A binder at this site on the Acholeplasma GNAT-family acetyltransferase faces a mixed chemical surface. Aliphatic and aromatic side chains lie among polar and charged groups on helices, strands and loops, so covering the nonpolar patches risks burying polar atoms without partners. A nanobody (VHH) against this site was mutated in steps, each applied to the best design so far. All structures and changes in binding described here were predicted by computation, not measured.

Target sequence: MIFDKAFHELSHIELLEIMKLRQEVFMIEQQIYEVDIDSYDSVCRHLFIKRNGHIVSYARLILKDDEYHIGRIVTDKAFRKQGFSTSIIEYLKHKHESLKLSAQLQAVEFYKKLDFKPIGKKYKEAGIYHQKMVYINPNL

Starting nanobody: QVQLQESGGGLVQAGGSLRLSCVASGRSISNDDLVWFRQAPGKERKFVAAIGGGVLVYAESVKGRFTISRDNAKNTVHLQMNSLKPEDTAVYYCHSIDWRRMKGYWGKGTQVTVSS

Structure prediction before any mutation:
Amino acid sequence: MIFDKAFHELSHIELLEIMKLRQEVFMIEQQIYEVDIDSYDSVCRHLFIKRNGHIVSYARLILKDDEYHIGRIVTDKAFRKQGFSTSIIEYLKHKHESLKLSAQLQAVEFYKKLDFKPIGKKYKEAGIYHQKMVYINPNL
Amino acid sequence: QVQLQESGGGLVQAGGSLRLSCVASGRSISNDDLVWFRQAPGKERKFVAAIGGGVLVYAESVKGRFTISRDNAKNTVHLQMNSLKPEDTAVYYCHSIDWRRMKGYWGKGTQVTVSS
């Protein structure tokens, strides 16, 4: 079951678990030394999957300038390669006419298999090369 | 003496439209997150829509029917409500969040009643 909640619909425990998971993956594992929480966190949709009562996979959806952007895509290390990120992305693909994201280069092939197409040139952010990608729903 | 005052509520038939406004006084809300909540009789207050920094989010039950917007020159947030349903009947509250000062402000609410 995929949970899909605005910031103001989250429980306090859900918010804490989301931020802990993002901190564990981005700051601790990937050593990205920038503050991860930003102003979008209060005006976005939070998408997540629970196992044994705990959040194990997460993505954030922002509606800006009539475009939907997926970001902060993370899965708990112990739960990776079990299709959780794919499930969240497929859920979003069925609900929205188009979706955009910024993929680290090593993840581009994963998103291509989910029918995302690269747009524009590769770029570098925080020392890591990225590729913007878009999905357009042919049935919406 | 920060005050939020909602207006634009009233009685409307199902399928109709209303535009709610919330005017702030005592401080500028141009850098705030602005949120609409609603509360039906005997129920808990529920999220409707939010706007912050040009970013929008809606409750699933109102997506495609309601539009939140802000007018910083008038220190005002709006909620355009289209295709109204009886289940939209509630007192609607505006809420302004100043994250820099860690303060939130509530309006007094405006009644919206949708008849079948």

Residues are numbered sequentially along each chain, not by an antibody scheme. In the starting model, binder CDR2 residues 55 to 58 lay against target Y40, V43 to R45 and I62 to K64. Framework residues V35, F37 and F47 gathered around target H8, while CDR1 and CDR3 both reached target S42.

## Step 1: D33E

The CDR1 mutation D33E lowered predicted affinity and was not kept. Binder D33 had formed a hydrogen bond with target S42. Glutamate carries the same charge one methylene farther out, but the variant could not be placed reliably on the target, so the fate of that bond was unknown.

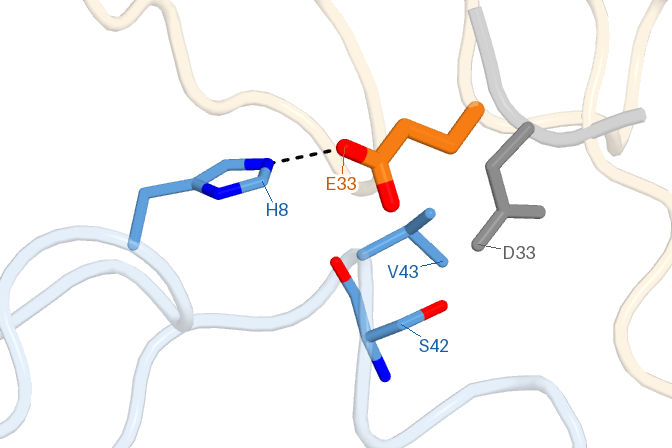
D33E near target H8, S42 and V43, with the old side chain in gray, the new one in orange and target residues in blue. Here and below, any dashes link polar atoms that lie close in one sampled model; the text follows the consensus of the predictions, so the two can differ.

## Step 2: G52R

G52R, in CDR2, was predicted to be deleterious. Binder G52 had only grazed target V43, and the arginine variant gave no dependable model of the complex. A long, charged side chain may have been hard to accommodate where there had been none.

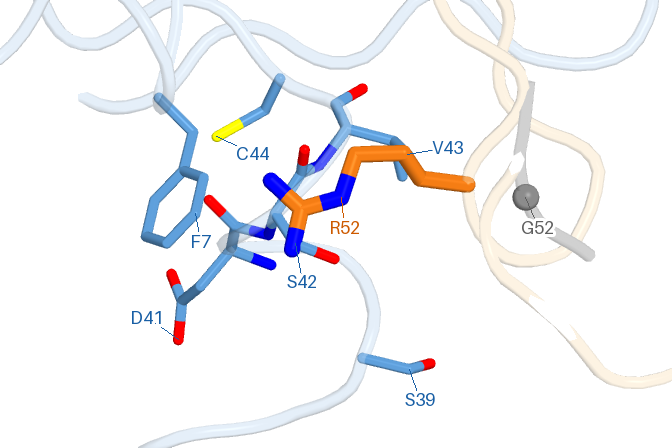
G52R overlaid on the earlier pose, with target F7, S39 and D41 to C44.

## Step 3: D33E, G52R and L56Y

Combining D33E and G52R with the CDR2 mutation L56Y decreased predicted affinity. Binder L56 had shared a backbone hydrogen bond with target L63, which tyrosine could in principle retain. The variant's binding mode was uncertain, however, and the effect of tyrosine could not be separated from those of two mutations already unfavorable alone.

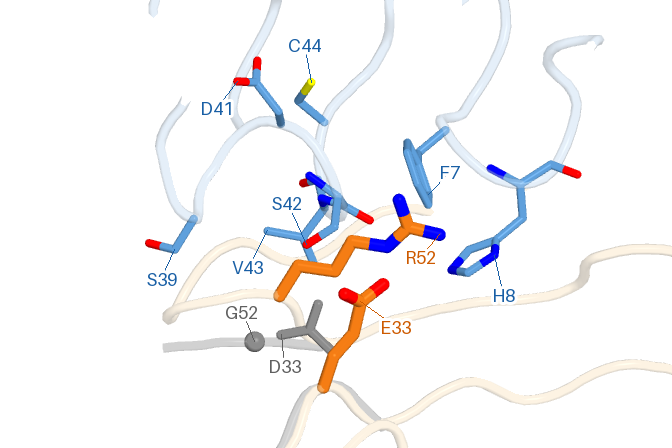
D33E and G52R superimposed on the earlier pose, with target residues including H8, S42 and V43.

## Step 4: G52M

With G52M, predicted affinity was lower than for the starting nanobody, which remained the best design so far. No reliable complex emerged. Methionine is flexible and uncharged, which suggested that the difficulty beside target V43 involved bulk or the loss of glycine's backbone freedom, rather than charge alone.

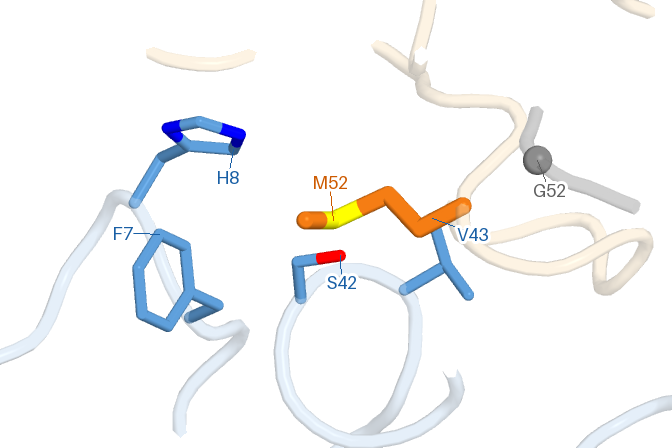
G52M laid onto the earlier pose beside target F7, H8, S42 and V43.

## Step 5: D33E, L56Y and Y58V

D33E, L56Y and Y58V together produced a large increase in predicted affinity, and all three were carried forward. Binder E33 kept the hydrogen bond to target S42, added one to H8, and rested against S42 and V43. In CDR2, Y56 lay against target L63, although the backbone bond made by L56 was absent. V58 preserved the hydrogen bond to target R45, which used the binder's main chain and so needed no tyrosine ring.

The longer glutamate appeared well suited to bridging two polar groups, yet D33E alone had been unfavorable. The gain could therefore be assigned only to the combination.

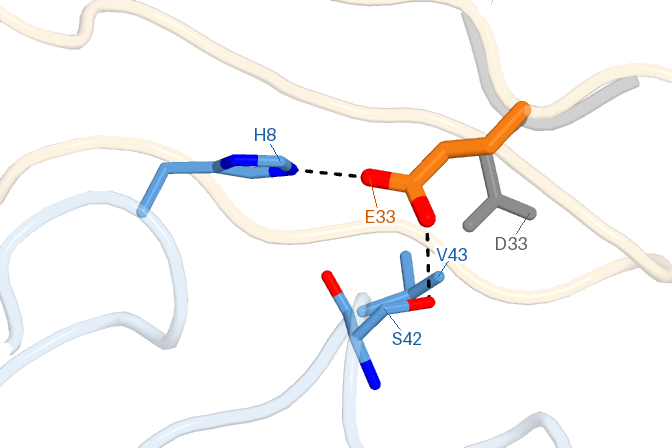
D33E with target H8, S42 and V43.

## Step 6: V57I

Predicted affinity fell sharply with V57I in CDR2. Binder V57 had nestled against target V43, C44 and R45, whereas isoleucine contacted V43, C44 and A6. Both side chains are branched and nonpolar, so the exchange of R45 for A6 suggested a close fit that one extra carbon could disturb.

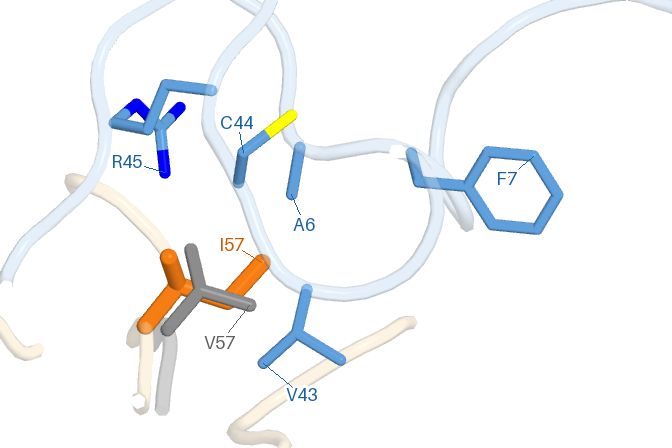
V57I among target A6, F7, V43, C44 and R45.

## Step 7: W99Y

The CDR3 mutation W99Y was expected to hurt binding. Binder W99 had leaned against target F7 and S42, but tyrosine lost F7 and made only marginal contact with S42. Its single ring probably could not span the surface covered by the larger indole.

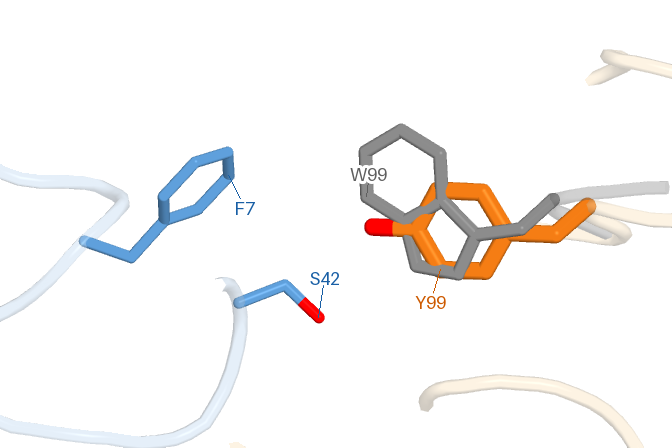
W99Y beside target F7 and S42.

## Step 8: Y56D

Y56D was predicted to be strongly deleterious. It removed the binder ring that had rested on target L63, and the variant's orientation was unresolved. A short carboxylate is a poor partner for leucine and might also have been repelled by nearby target D66.

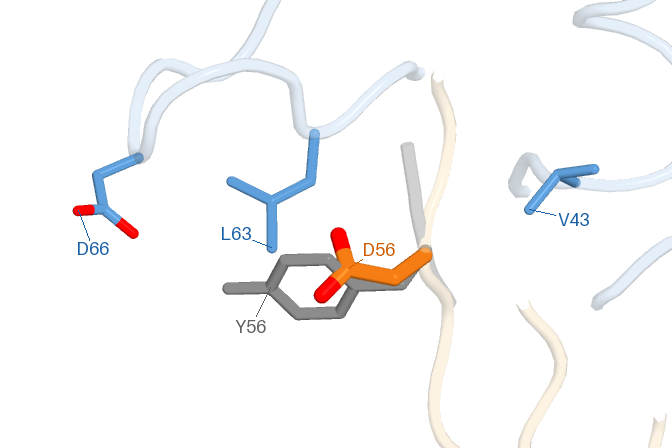
Y56D overlaid on the earlier pose, with target V43, L63 and D66.

## Step 9: Y56K, V57I and I97K

Predicted affinity was much lower after Y56K, V57I and the CDR3 mutation I97K. Previously, binder Y56 had contacted target L63, V57 had met V43 to R45, and I97 had lightly brushed H8. No trustworthy contacts could be assigned afterward. V57I was already costly alone, so the contribution of either lysine remained unknown.

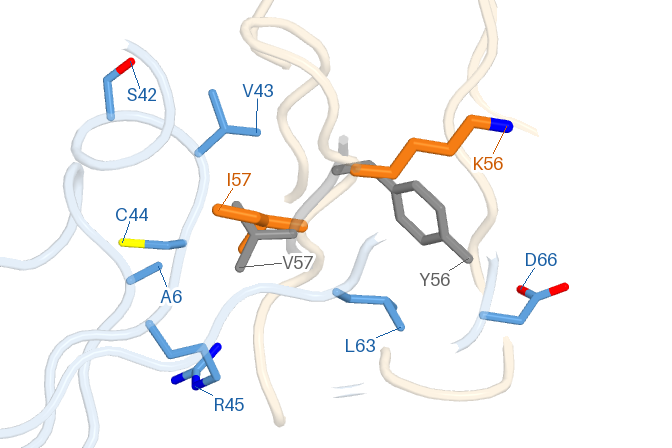
V57I and Y56K placed on the earlier pose, with target residues including V43, C44, R45, L63 and D66.

## Step 10: Y56F

Removing the binder's tyrosine hydroxyl through Y56F decreased predicted affinity. Phenylalanine still lay against target L63, and binder V57 gained a contact with target A6, so the contacts did not explain the loss. The penalty was smaller than for aspartate, consistent with the ring supplying part of tyrosine's contribution.

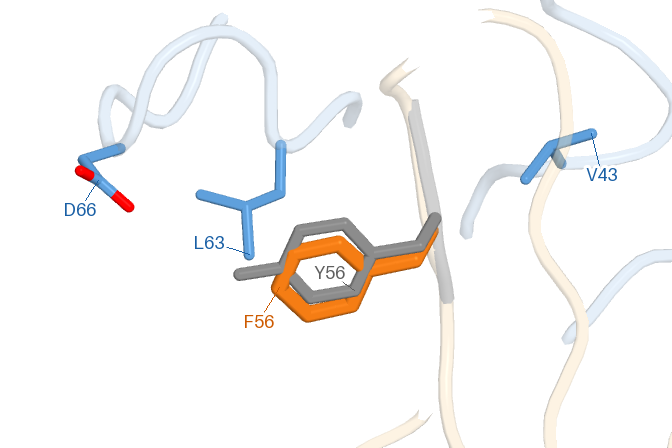
Y56F near target V43, L63 and D66.

## Step 11: A59R

A59R, in CDR2, increased predicted affinity and joined the mutations from step 5 in the best design so far. Binder A59 had scarcely reached target E9 and R45, whereas arginine formed a salt bridge with E9. Its length and positive charge plausibly allowed it to engage an acidic helix residue with which alanine could not pair.

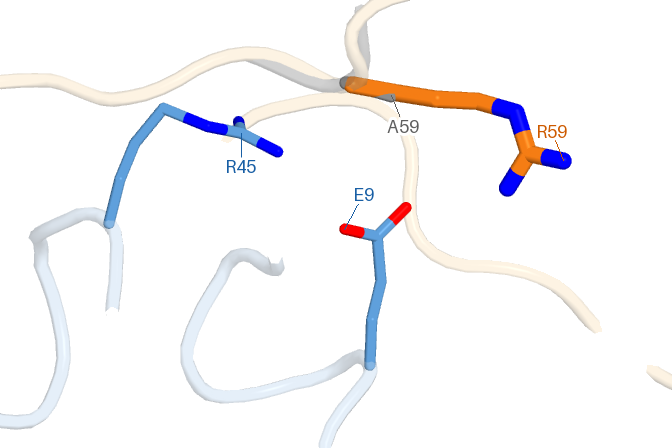
A59R with target E9 and R45.

## Step 12: I97E

I97E was expected to hurt binding substantially. Binder I97 had made only glancing contact with target H8, and the variant had no well-defined placement, so the contacts offered little explanation. Isoleucine may have supported the conformation of CDR3, or a carboxylate may have been costly to bury there.

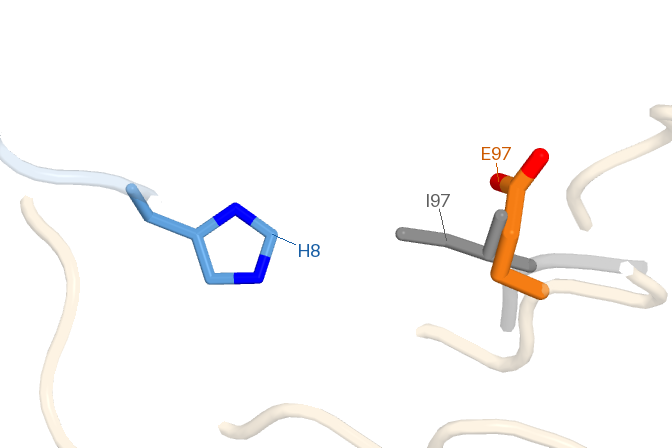
I97E beside target H8.

## Step 13: V55A

The CDR2 mutation V55A was predicted to be beneficial and was retained. Binder V55 had contacted target Y40, V43, I62, L63 and K64, of which alanine kept only Y40 and V43. Meanwhile, neighboring binder Y56 gained a backbone-to-backbone hydrogen bond with target L63 and a hydrogen bond to D66. The smaller side chain may have let CDR2 settle against the target strand, trading some packing for better polar geometry.

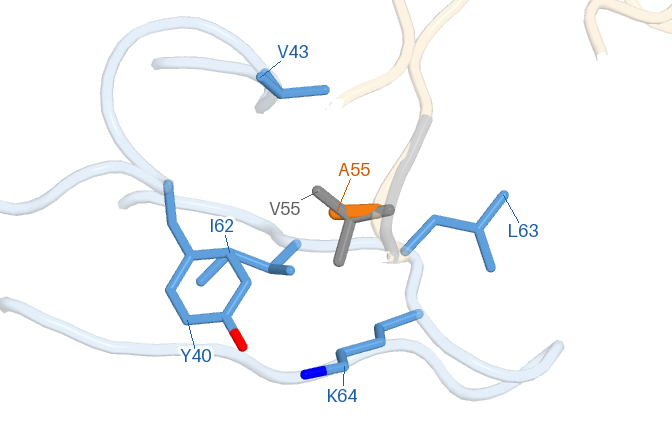
V55A among target Y40, V43, I62, L63 and K64.

## Step 14: E33A, G52S and G53E

Introducing E33A, G52S and G53E together greatly decreased predicted affinity. Binder A33 lost the hydrogen bonds to target H8 and S42 and remained only faintly in touch with S42. In CDR2, S52 pressed against target V43. E53, replacing a glycine that had skimmed target Y40 and K64, made a hydrogen bond to S39 and a backbone hydrogen bond to K64.

Elsewhere, binder V57 lost target C44, and R59 lost its salt bridge with E9, although binder E60 no longer sat near the like charge of target D4. The losses apparently outweighed the gains, but no single mutation could be held responsible.

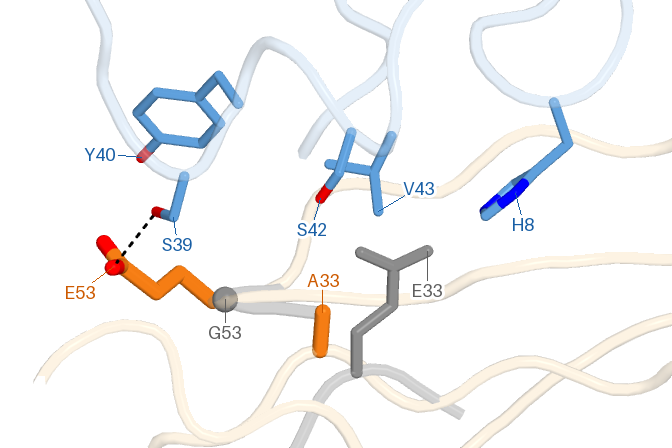
E33A and G53E with target H8, S39, Y40, S42 and V43.

## Step 15: G52Y, G53F and Y56H

The combination of G52Y, G53F and Y56H was predicted to be highly deleterious, and it yielded no credible bound arrangement. Two binder glycines close to target Y40, V43 and K64 had become bulky aromatics, while histidine replaced the tyrosine that engaged target L63 and D66. Crowding and loss of the tyrosine contacts were both plausible causes.

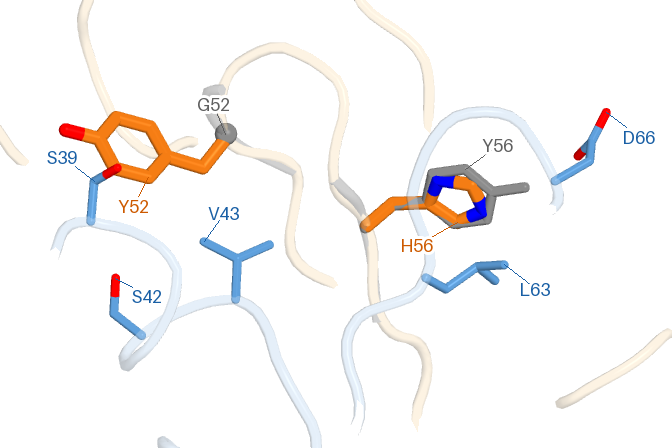
G52Y and Y56H superimposed on the earlier pose, with target S39, S42, V43, L63 and D66.

## Step 16: G52E

G52E left predicted affinity far lower. Glutamate made fuller contact with target V43 than glycine had, but binder W99 lost a hydrogen bond to target S42 that was present in the best design so far. Filling the space at position 52 may thus have disturbed the adjoining interface.

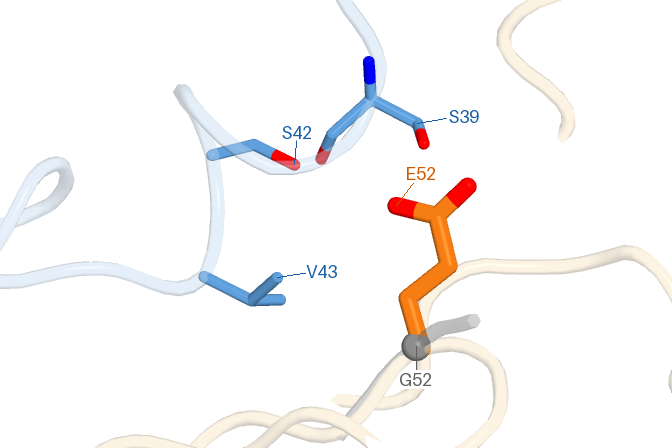
G52E near target S39, S42 and V43.

## Step 17: G52V

A large decrease in predicted affinity also followed G52V. Valine might seem a natural partner for target V43, which binder G52 only grazed, but the complex could not be modelled with confidence. Charged and nonpolar replacements had now both been unfavorable, pointing to a need for glycine's small size or flexibility.

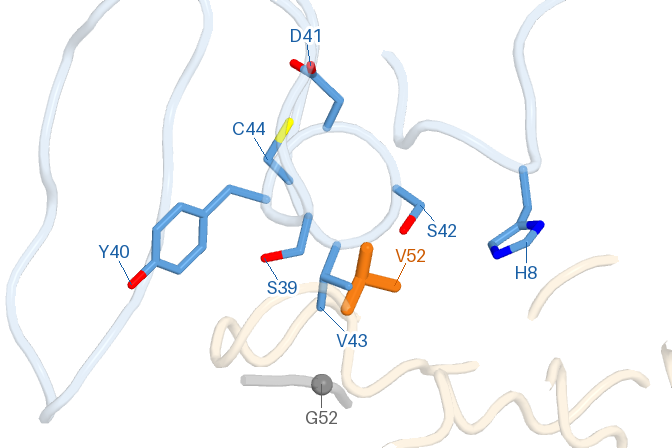
G52V laid onto the earlier pose, with target H8 and S39 to C44.

## Step 18: Y56N

Y56N was expected to hurt binding severely and was discarded. Binder Y56 had combined packing and a backbone bond at target L63 with a hydrogen bond to D66, while the variant's contacts could not be established. Asparagine can form hydrogen bonds, but it probably lacked the reach and nonpolar surface to serve both partners.

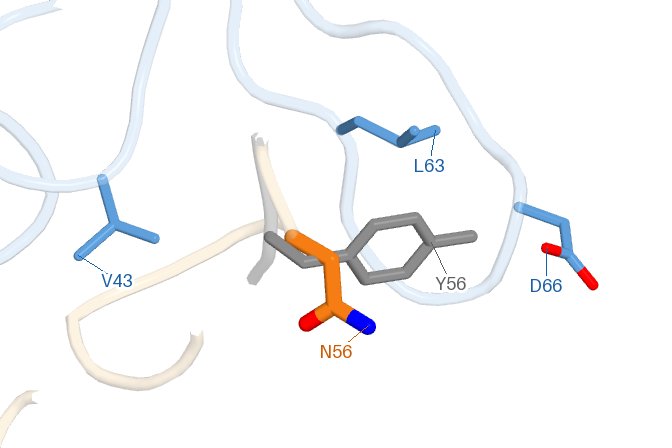
Y56N overlaid on the earlier pose beside target V43, L63 and D66.

## The resulting design and the preferences of the site

The best design overall came from step 13 and carried D33E, V55A, L56Y, Y58V and A59R. Its predicted affinity was much higher than that of the starting nanobody, and its interface was modelled with confidence.

Final nanobody: QVQLQESGGGLVQAGGSLRLSCVASGRSISNDELVWFRQAPGKERKFVAAIGGGAYVVRESVKGRFTISRDNAKNTVHLQMNSLKPEDTAVYYCHSIDWRRMKGYWGKGTQVTVSS

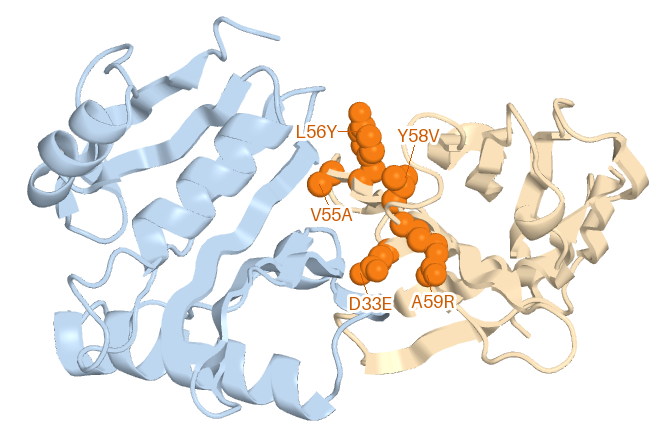
The whole final complex, with the target in pale blue, the binder in pale orange and side chains that differ from the start as orange spheres.

The predictions favored a closely fitted CDR2. This meant a small side chain at binder position 55 against target Y40 and V43, tyrosine at 56 to engage L63 and D66, and valine at 57 against V43, C44 and R45. Position 58 bonded to target R45 through its backbone. Complementary charges followed, with binder R59 pairing with target E9, and framework E60 with target R45 and K95 despite the nearby D4.

Around target H8, the favored design retained nonpolar binder V35, F37 and F47, which were never varied. Glutamate at binder position 33 bridged target H8 and S42, but was favored only in the company of Y56 and V58. The broad ring of binder W99 covered target F7 and S42.

The predictions argued against replacing binder G52, enlarging V57, shrinking W99, placing an acid at 97, or exchanging Y56 for phenylalanine or, especially, a short polar residue. They favored added contacts where the surrounding hydrogen bonds and salt bridges largely survived.